Fitting a nanobody to a DUF2147 domain

How does a binder grip a surface where oily side chains lie among charged ones, spread over strands and loops? It has to cover the nonpolar patches while leaving the polar groups with partners or with water. That is the problem posed by our site on a DUF2147 domain-containing protein from a Methylobacteriaceae bacterium. The structures and binding effects here are model predictions, and experiments might tell a different story.

The target is: MTKVSGGTLRLAALGLLMLATSPAMLATTSAIADEPSLAGVWEQIDETTGHVGAFITMRERKGVWEGYITKMFPKPGDPIDPVCTGCTGDRKDKPVLGIRLIQNLTRHGLTYDGGTILDPRDGSEYDVELTLSPDGQTLTVRGYVGLTLFGHSLEWKRLTEADRIKLEGDRAKPPAKAQGNNG

The starting nanobody is: QVQLQESGGGLVQAGGSLRLSCAASEHTSSTTILGWFRQAPGKEREFVAAIILSDDKTYYADSVKGRFTISRDNAKRTQYLQMSSLKPEDTAVYYCAAFIAEPRGTFWKDELYWGQGTQVTVSS

Predicted structure:
Amino acid sequence: MTKVSGGTLRLAALGLLMLATSPAMLATTSAIADEPSLAGVWEQIDETTGHVGAFITMRERKGVWEGYITKMFPKPGDPIDPVCTGCTGDRKDKPVLGIRLIQNLTRHGLTYDGGTILDPRDGSEYDVELTLSPDGQTLTVRGYVGLTLFGHSLEWKRLTEADRIKLEGDRAKPPAKAQGNNG
Amino acid sequence: QVQLQESGGGLVQAGGSLRLSCAASEHTSSTTILGWFRQAPGKEREFVAAIILSDDKTYYADSVKGRFTISRDNAKRTQYLQMSSLKPEDTAVYYCAAFIAEPRGTFWKDELYWGQGTQVTVSS
């Protein structure tokens, strides 16, 4: 982002007049530190409706990447508070909300592989490879069996604040009660 | 539930040819990938060839490129592996496979189906 001659706006802005900032953001860097990362929240699309079906939160722990279902947007007819009765091990009979959907990924630049993705409806697991777009905003999720050729790809979008508000409402904002005389 | 049945295996001398067939019990979605694998005694199953039904793009293991050709006939729900210039190291049980991925709401469902296998033996 702030690579190449920099970026934008590294000068101390003594006054906003000097927004003149250039190609900035960092006049400095390690090239490795500038790659976007998988970390954050992603919108998983329900393929039957074309609408967001879930938020998947990706995080790294000790060099291993995992993904959790942190929000669900069920459609009419979907189970209420589903559990993974077909899962094994530590995920057996756990609520689908909060379950470890993706596990065991290792990062190689913009590619994350070596892990698995779960279908929490029946406990099936598939090999998975994730490819992050260079701008960090789109994630290609390829589930496969054995070879990546025998696979199926979907795209997830990184959750924006605007989409979060649209899908969850303004709950993330502080309540307005500090503005009233209820204090 | 897709069932796959191979045929066409047998004994052939080095340099010869065989054509394997694999019939499927039902039609599948356009996301289907059809393929062949093989397993020699004491070895792991290995990829041989694949064809993607949506655009007919084909893929081959390096060991068979130029000698094997995968094809399909959708009307008969059948895929074929034409094997030519056969070598003793091509001796194996050959399995056809079908990979099926269908939209399943928020979470996807992928399945890989296998046939029972057909023996190919290439004598020197």
């Amino acid at each position: 982002m702030t690579k190449v001659s920099g970026g934008t706006l590294r000068l101390a802005a003594l006054g906003l007049l000097m927004l003149a900032t250039s190609p900035a953001m960092l006049a400095t860097t390690s090239a490795i530190a500038d790659e976007p990362s998988l970390a954050g929240v992603w919108e998983q699309i329900d393929e039957t409706t074309g609408h967001v079906g879930a938020f998947i939160t990706m995080r790294e722990r000790k060099g291993v990447w995992e993904g959790y279902i942190t929000k669900m947007f069920p459609k009419p007819g979907d189970p209420i508070d589903p559990v993974c009765t077909g899962c094994t091990g530590d995920r057996k009979d756990k609520p689908v909300l909060g379950i470890r959907l993706i596990q065991n990924l290792t990062r190689h630049g913009l590619t994350y592989d070596g892990g698995t993705i779960l279908d929490p409806r029946d406990g099936s697991e598939y090999d998975v490879e994730l490819t992050l777009s260079p701008d960090g905003q789109t994630l290609t999720v390829r589930g496969y069996v054995g070879l990546t050729l025998f696979g199926h790809s979907l795209e997830w979008k990184r959750l924006t604040e605007a989409d979060r508000i649209k899908l969850e409402g303004d709950r993330a904002k502080p309540p307005a009660k500090a503005q009233g005389n209820n204090g | 539930q897709v069932q796959l049945q191979e045929s066409g295996g047998g004994l052939v001398q080095a340099g010869g040819s065989l054509r394997l067939s694999c019939a499927a019990s039902e039609h599948t979605s356009s996301t289907t990938i059809l393929g062949w694998f093989r397993q020699a005694p004491g070895k792991e199953r290995e990829f041989v060839a694949a064809i993607i039904l949506s655009d007919d793009k084909t893929y081959y293991a390096d060991s068979v490129k130029g000698r094997f050709t995968i094809s399909r006939d959708n009307a008969k729900r059948t895929q074929y592996l034409q094997m030519s210039s056969l070598k003793p190291e091509d001796t194996a049980v050959y399995y056809c496979a079908a990979f099926i991925a269908e939209p399943r709401g928020t979470f996807w469902k992928d399945e890989l189906y296998w046939g029972q296998g057909t023996q190919v033996t290439v004598s020197s």

Residues are numbered sequentially along each chain, with no antibody scheme. At the start, the binder's Ile33, Phe37, Phe47, Ala50 and Tyr59 gather around a target loop bearing Leu147, Leu149 and Phe150, while CDR3 makes the remaining contacts.

We begin with T106Y, F107Y and W108Y in CDR3, a design far inferior to the start by the score. Originally, Thr106 hydrogen-bonds to the target's Gln44 and Asp46, Phe107 lies against Gln44, Ile69, Leu101, Pro120 and Arg121, and Trp108 against His152 and Leu154. The variant has no reliably modelled pose. Three tyrosines in a row may not fit, but we cannot single one out.

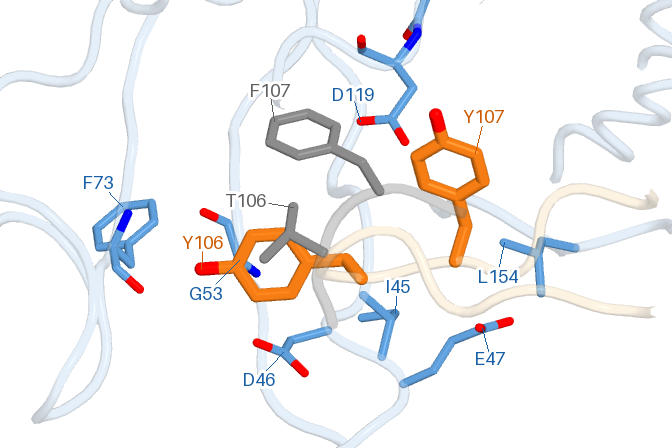
F107Y and T106Y, laid onto the earlier pose near the target's Asp46, Gly53 and Asp119, with old side chains gray, new ones orange and target residues blue. Dashes in these pictures mark polar contacts in a single prediction; the text follows the consensus of the predictions, so the two can differ.

Next come A50G in CDR2 and G105S in CDR3, and the result is far inferior by the score. Ala50 touches the target's Phe150, and Gly105 makes a backbone-to-backbone hydrogen bond with Glu47. The new placement is too uncertain to read. Removing a methyl could leave a gap, while serine may resist a backbone shape that glycine adopts easily.

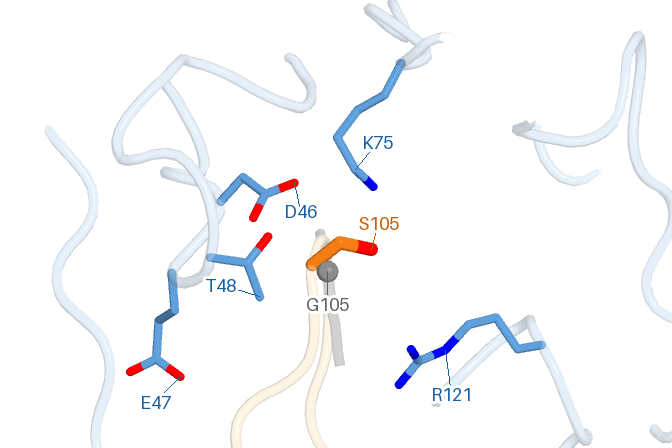
G105S near the target's Asp46, Glu47 and Thr48.

With P103V and L112M, both in CDR3, the design is superior by the score. Val103 keeps proline's contact with the target's Glu47 and adds His152. Met112 keeps leucine's contact with Val145 and also reaches Phe150. The extra packing plausibly outweighs a lost hydrogen bond from the binder's Asp110 to His152. Both mutations are carried forward in the best design so far.

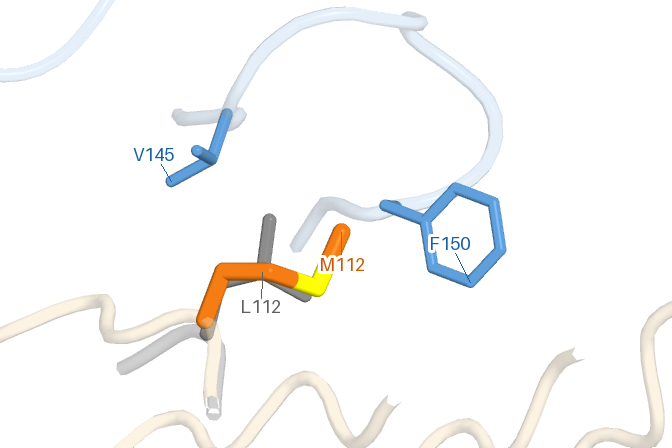
L112M beside the target's Val145 and Phe150.

Adding G105F and F107L gives a design that is far inferior by the score. The binder shifts, and Phe105 meets the target's Leu154 in place of glycine's backbone bonds to Glu47 and Thr48. Leu107 finds no lasting contact, and the binder's Arg104 and Thr106 lose backbone hydrogen bonds. Hydrophobic character alone seems insufficient when the shapes change.

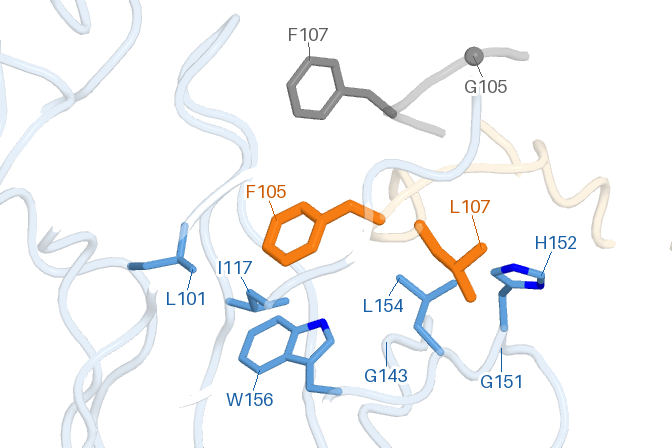
F107L and G105F with the target's Leu101, Ile117 and Leu154, the old binder laid onto the new pose.

The CDR3 combination F99L, V103T and R104K is inferior by the score. Phe99 covers the target's Val145, Phe150, Gly151 and His152, whereas leucine retains only Phe150 and Gly151. Thr103 merely grazes Glu47 and Thr48, and Lys104 lacks the backbone bond that arginine makes to Arg121. New packing by the binder's Phe107 and Trp108 apparently does not compensate.

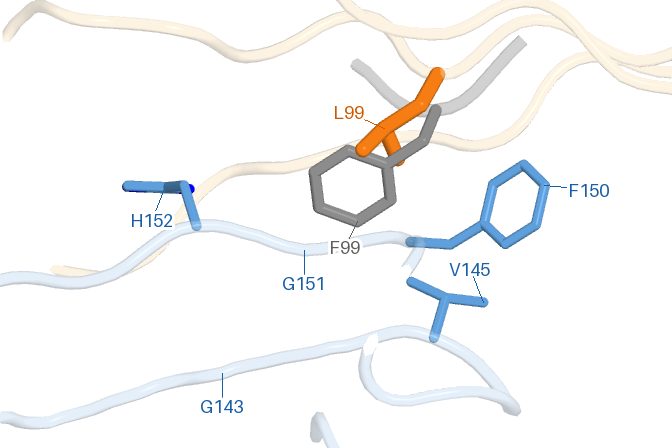
F99L beside the target's Val145, Phe150, Gly151 and His152.

T31L in CDR1, with V103K and F107D in CDR3, proves far inferior by the score. Beforehand, Thr31 and Val103 both touch the target's His152, and Phe107 rests on Ile69, Leu101, Pro120 and Arg121. No dependable complex emerges. Aspartate might pair with Arg121, but a small charged group is probably a poor cover for the nonpolar residues around it.

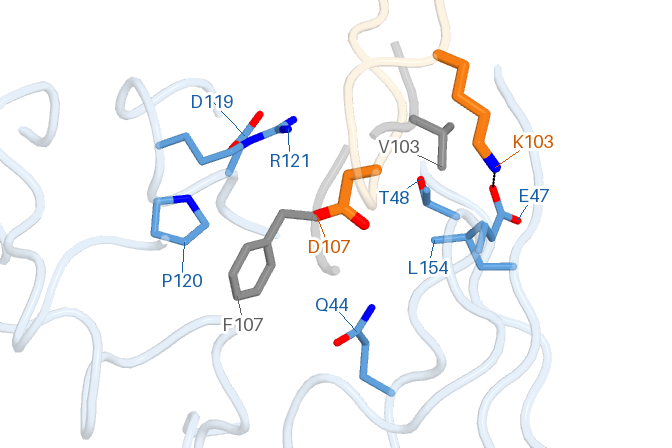
F107D and V103K near the target's Glu47, Asp119, Pro120 and Arg121.

Now take Y59S in CDR2 with F99L and G105N in CDR3, which the score rates far inferior. This removes the binder's rings from the target's Leu149 and Phe150, and puts a side chain on the glycine bonded to Glu47. The binder's position becomes uncertain, so lost packing and backbone strain remain only possible causes.

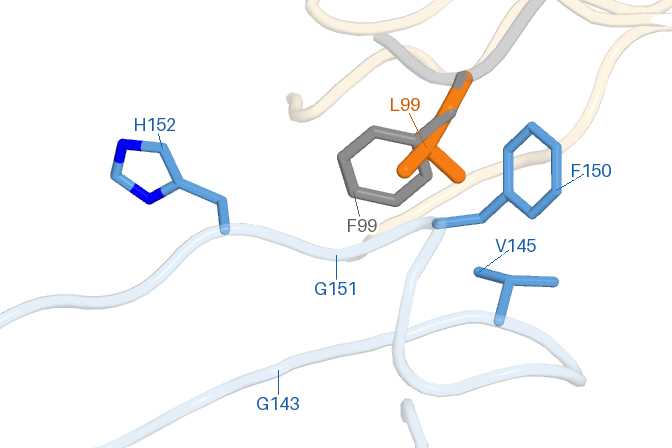
F99L, laid onto the earlier pose beside the target's Val145, Phe150 and Gly151.

The CDR3 pair W108F and D110L is far superior by the score. In the best design so far, Trp108 touches the target's Ile117, Val141 and Leu154; the smaller Phe108 settles against Tyr126, Gly143 and Leu154. Leu110 preserves aspartate's backbone hydrogen bond and packing with Tyr126, and extends to Gly143 and Tyr144. A likely reading is that two nonpolar side chains cover this strand surface without the cost of stripping water from a carboxylate. We cannot divide the credit, and both join the best design so far.

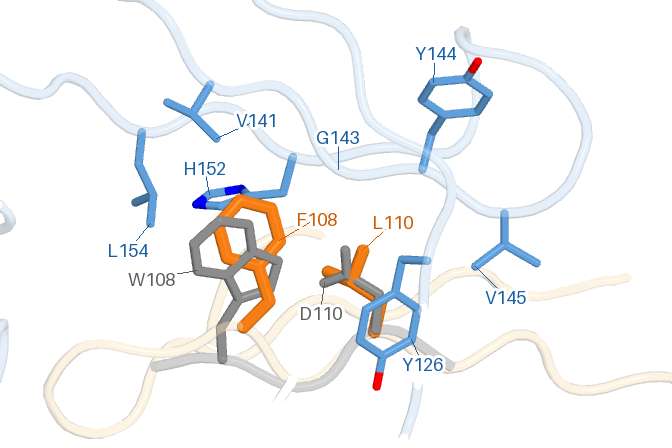
W108F and D110L among the target's Tyr126, Gly143, Tyr144 and Leu154.

From there, F99Y and F108L make a design far inferior by the score. Tyr99 gains hydrogen bonds to the target backbone at Gly151 and His152 but gives up Val145. Leu108 touches His152 and Leu154, abandoning Tyr126 and Gly143. Even with a new salt bridge from the binder's Lys109 to Asp119, the polar gains appear not to repay the lost packing.

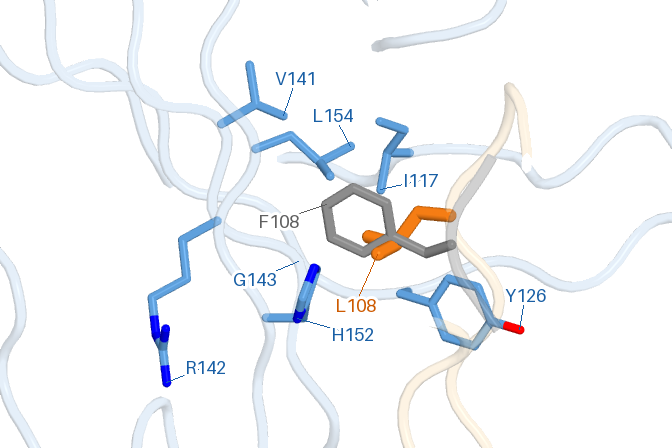
F108L among the target's Tyr126, Gly143, His152 and Leu154.

By the score, F99I with F107P is far inferior. Ile99 keeps only the target's Phe150. Pro107 still touches Leu101 and Pro120 and forms a backbone bond to Arg121, but no longer reaches Ile69. The binder's Arg104, Gly105 and Thr106 all lose backbone bonds, suggesting that proline's constrained ring disturbs the preceding stretch of CDR3.

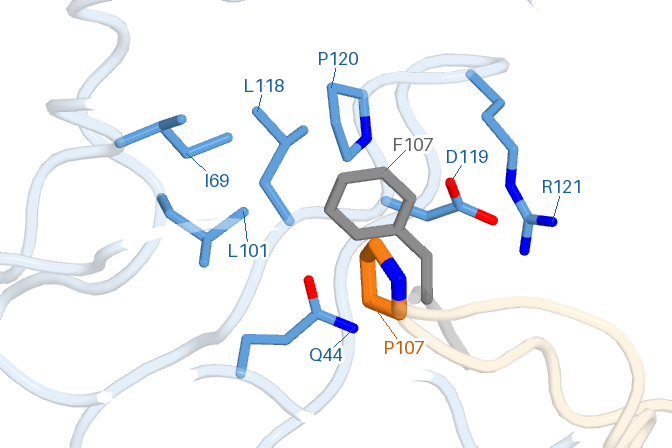
F107P near the target's Ile69, Leu101, Pro120 and Arg121.

The design carrying A101L, G105Y and F108G comes out far inferior by the score. The binder's Leu101 touches the target's His152, just as alanine does. Tyr105 trades the backbone bonds to Glu47 and Thr48 for packing on Lys75 and Arg121, and Gly108 only brushes Tyr126. The binder's Arg104 also loses its bond to Arg121 and sits close to that positive charge, which is probably repulsive.

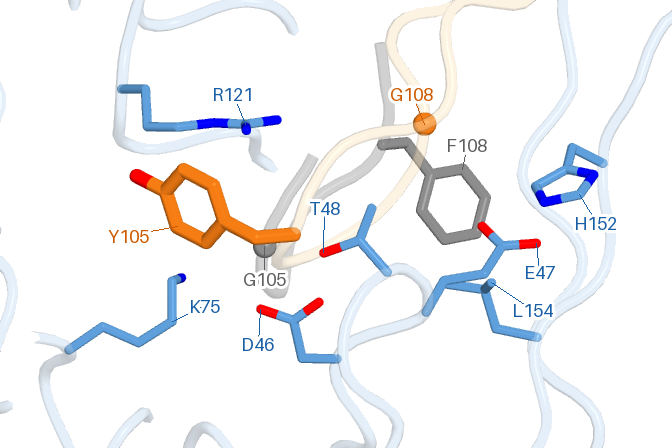
G105Y and F108G with the target's Glu47, Lys75, Arg121 and Leu154.

Putting F99Y, A101Y and F107R together yields a far inferior design by the score. The pose moves, and Tyr99 hydrogen-bonds to the target backbone at Phe150 and Gly151 while losing Val145. Tyr101 adds a hydrogen bond to His152. Arg107 forms a salt bridge with Asp119, but approaches the like-charged Arg121 and leaves the target's Ile69, Leu101 and Pro120. Again, polar contacts seem a poor exchange for nonpolar cover.

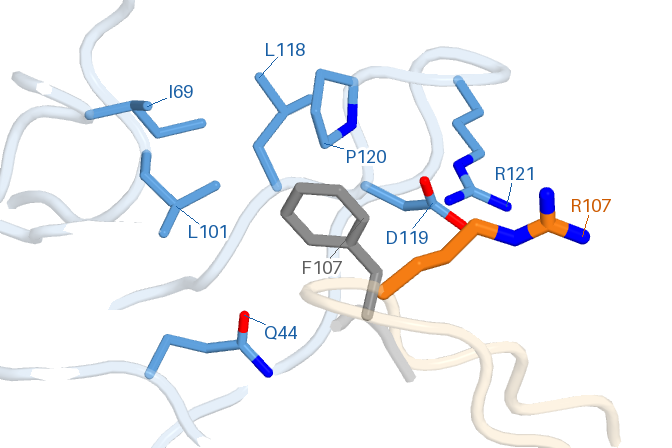
F107R near the target's Leu101, Asp119, Pro120 and Arg121.

F99L, F107N and F108E give a result that is far inferior by the score. The replaced rings lie on three target patches, around Phe150, Pro120 and Tyr126. There is no trustworthy pose to inspect, though an amide and a carboxylate would be expected to suit the latter two poorly.

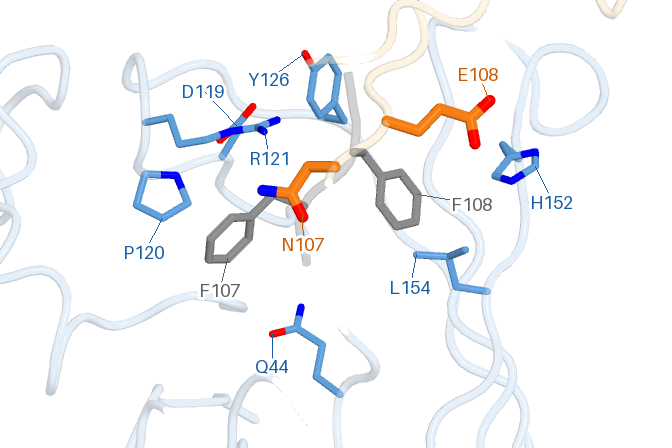
F108E and F107N, laid onto the earlier pose near the target's Pro120, Arg121, Tyr126 and Leu154.

One mutation in each CDR, I33T, S54I and I100T, produces a design superior by the score. Thr33 touches the target's Phe150 as isoleucine does, and positions 54 and 100 make no persistent target contact before or after. The contacts do not explain this gain. All three mutations pass into the best design so far.

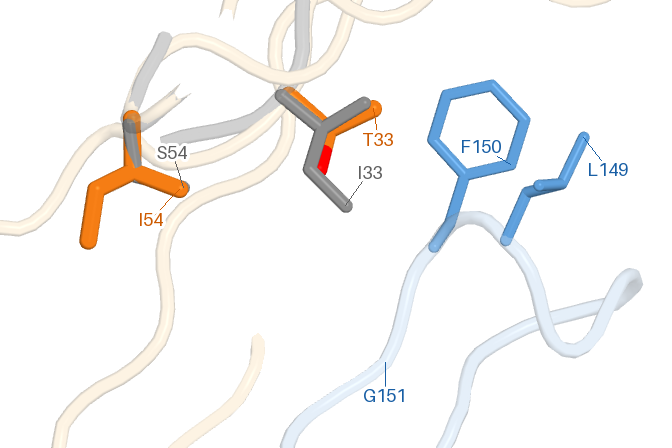
I33T and S54I with the target's Leu149, Phe150 and Gly151.

For Y59F, F99N and F108Y, the verdict of the score is far inferior. Phe59 keeps the contact with the target's Leu149. Asn99 bonds to the Gly151 backbone but loses Val145. Phe108 by now spans Ile117, Tyr126, Val141, Gly143, His152 and Leu154; tyrosine bonds to the backbone of Gly143 and His152 but lets go of Ile117, Tyr126 and Val141. Satisfying its hydroxyl may pull the ring out of place. The binder's Gly105 also loses its bond to Glu47.

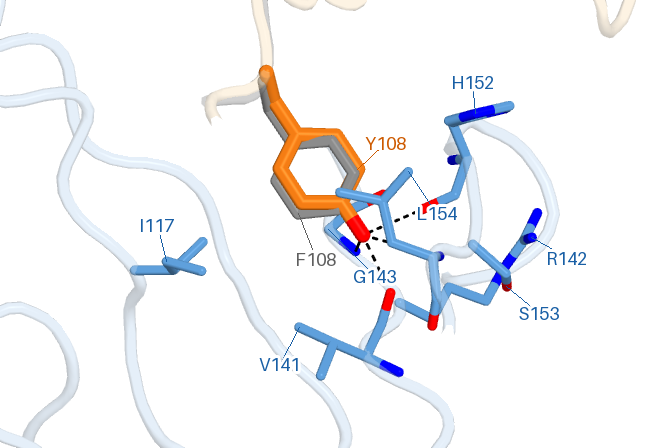
F108Y among the target's Ile117, Val141, Gly143 and His152.

G105L paired with L110I is far inferior by the score. Ile110 retains all of leucine's contacts and adds the target's Val145, although the binder's Phe99 loses that residue. Leu105 forfeits the backbone bond to Glu47 and scarcely reaches Arg121. That makes position 105 the likelier cause, though neither mutation is tested alone.

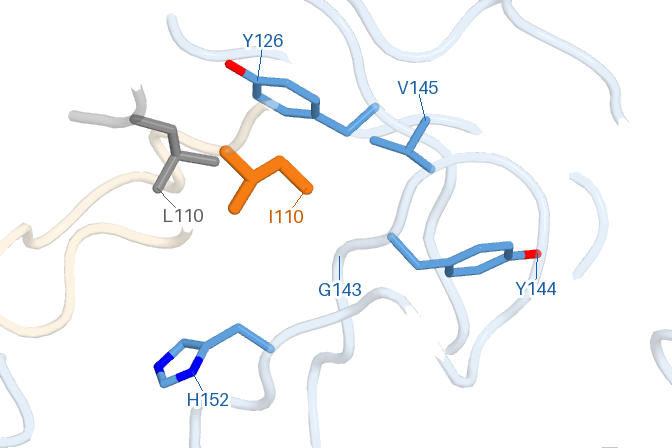
L110I beside the target's Tyr126, Gly143, Tyr144 and Val145.

The best design overall carries I33T, S54I, I100T, P103V, W108F, D110L and L112M. It is far superior to the start by the score, and its interface is modelled with confidence.

Its sequence is: QVQLQESGGGLVQAGGSLRLSCAASEHTSSTTTLGWFRQAPGKEREFVAAIILIDDKTYYADSVKGRFTISRDNAKRTQYLQMSSLKPEDTAVYYCAAFTAEVRGTFFKLEMYWGQGTQVTVSS

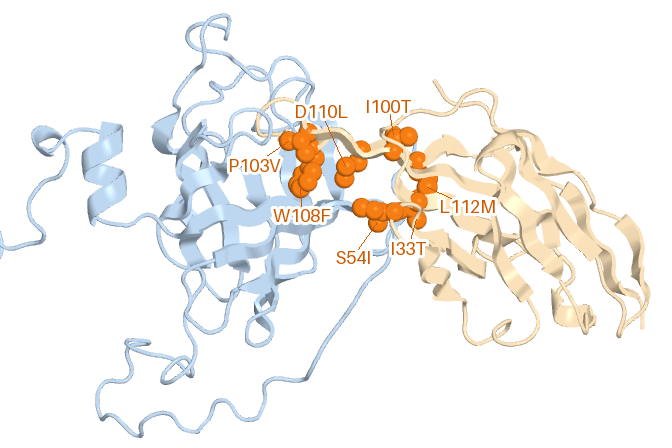
The whole final complex, with the target pale blue, the binder pale orange and side chains that differ from the start as orange spheres.

So what does this target want? The predictions favor nonpolar cover, led by three binder phenylalanines: Phe99 on the target's Val145, Phe150 and Gly151, Phe107 on Ile69, Leu101, Pro120 and Arg121, and Phe108 on the strands around Tyr126, Val141 and Leu154. Alongside them, they favor leucine at binder position 110 against Tyr126 and Tyr144, valine at 103 by Glu47, and methionine at 112 by Phe150. The binder's Phe37, Phe47, Ala50 and Tyr59 remain around the target's hydrophobic loop.

The favored polar contacts are backbone bonds from the binder's Gly105, Thr106 and Leu110 to the target's Glu47, Gln44 and Tyr126, plus a salt bridge from Lys109 to Asp122. The predictions argue against any of the side chains tried at 105, and against swapping the three phenylalanines for smaller, charged or hydroxyl-bearing residues, even when new hydrogen bonds appear. Since every design changes several positions together, these preferences are inferences from combinations.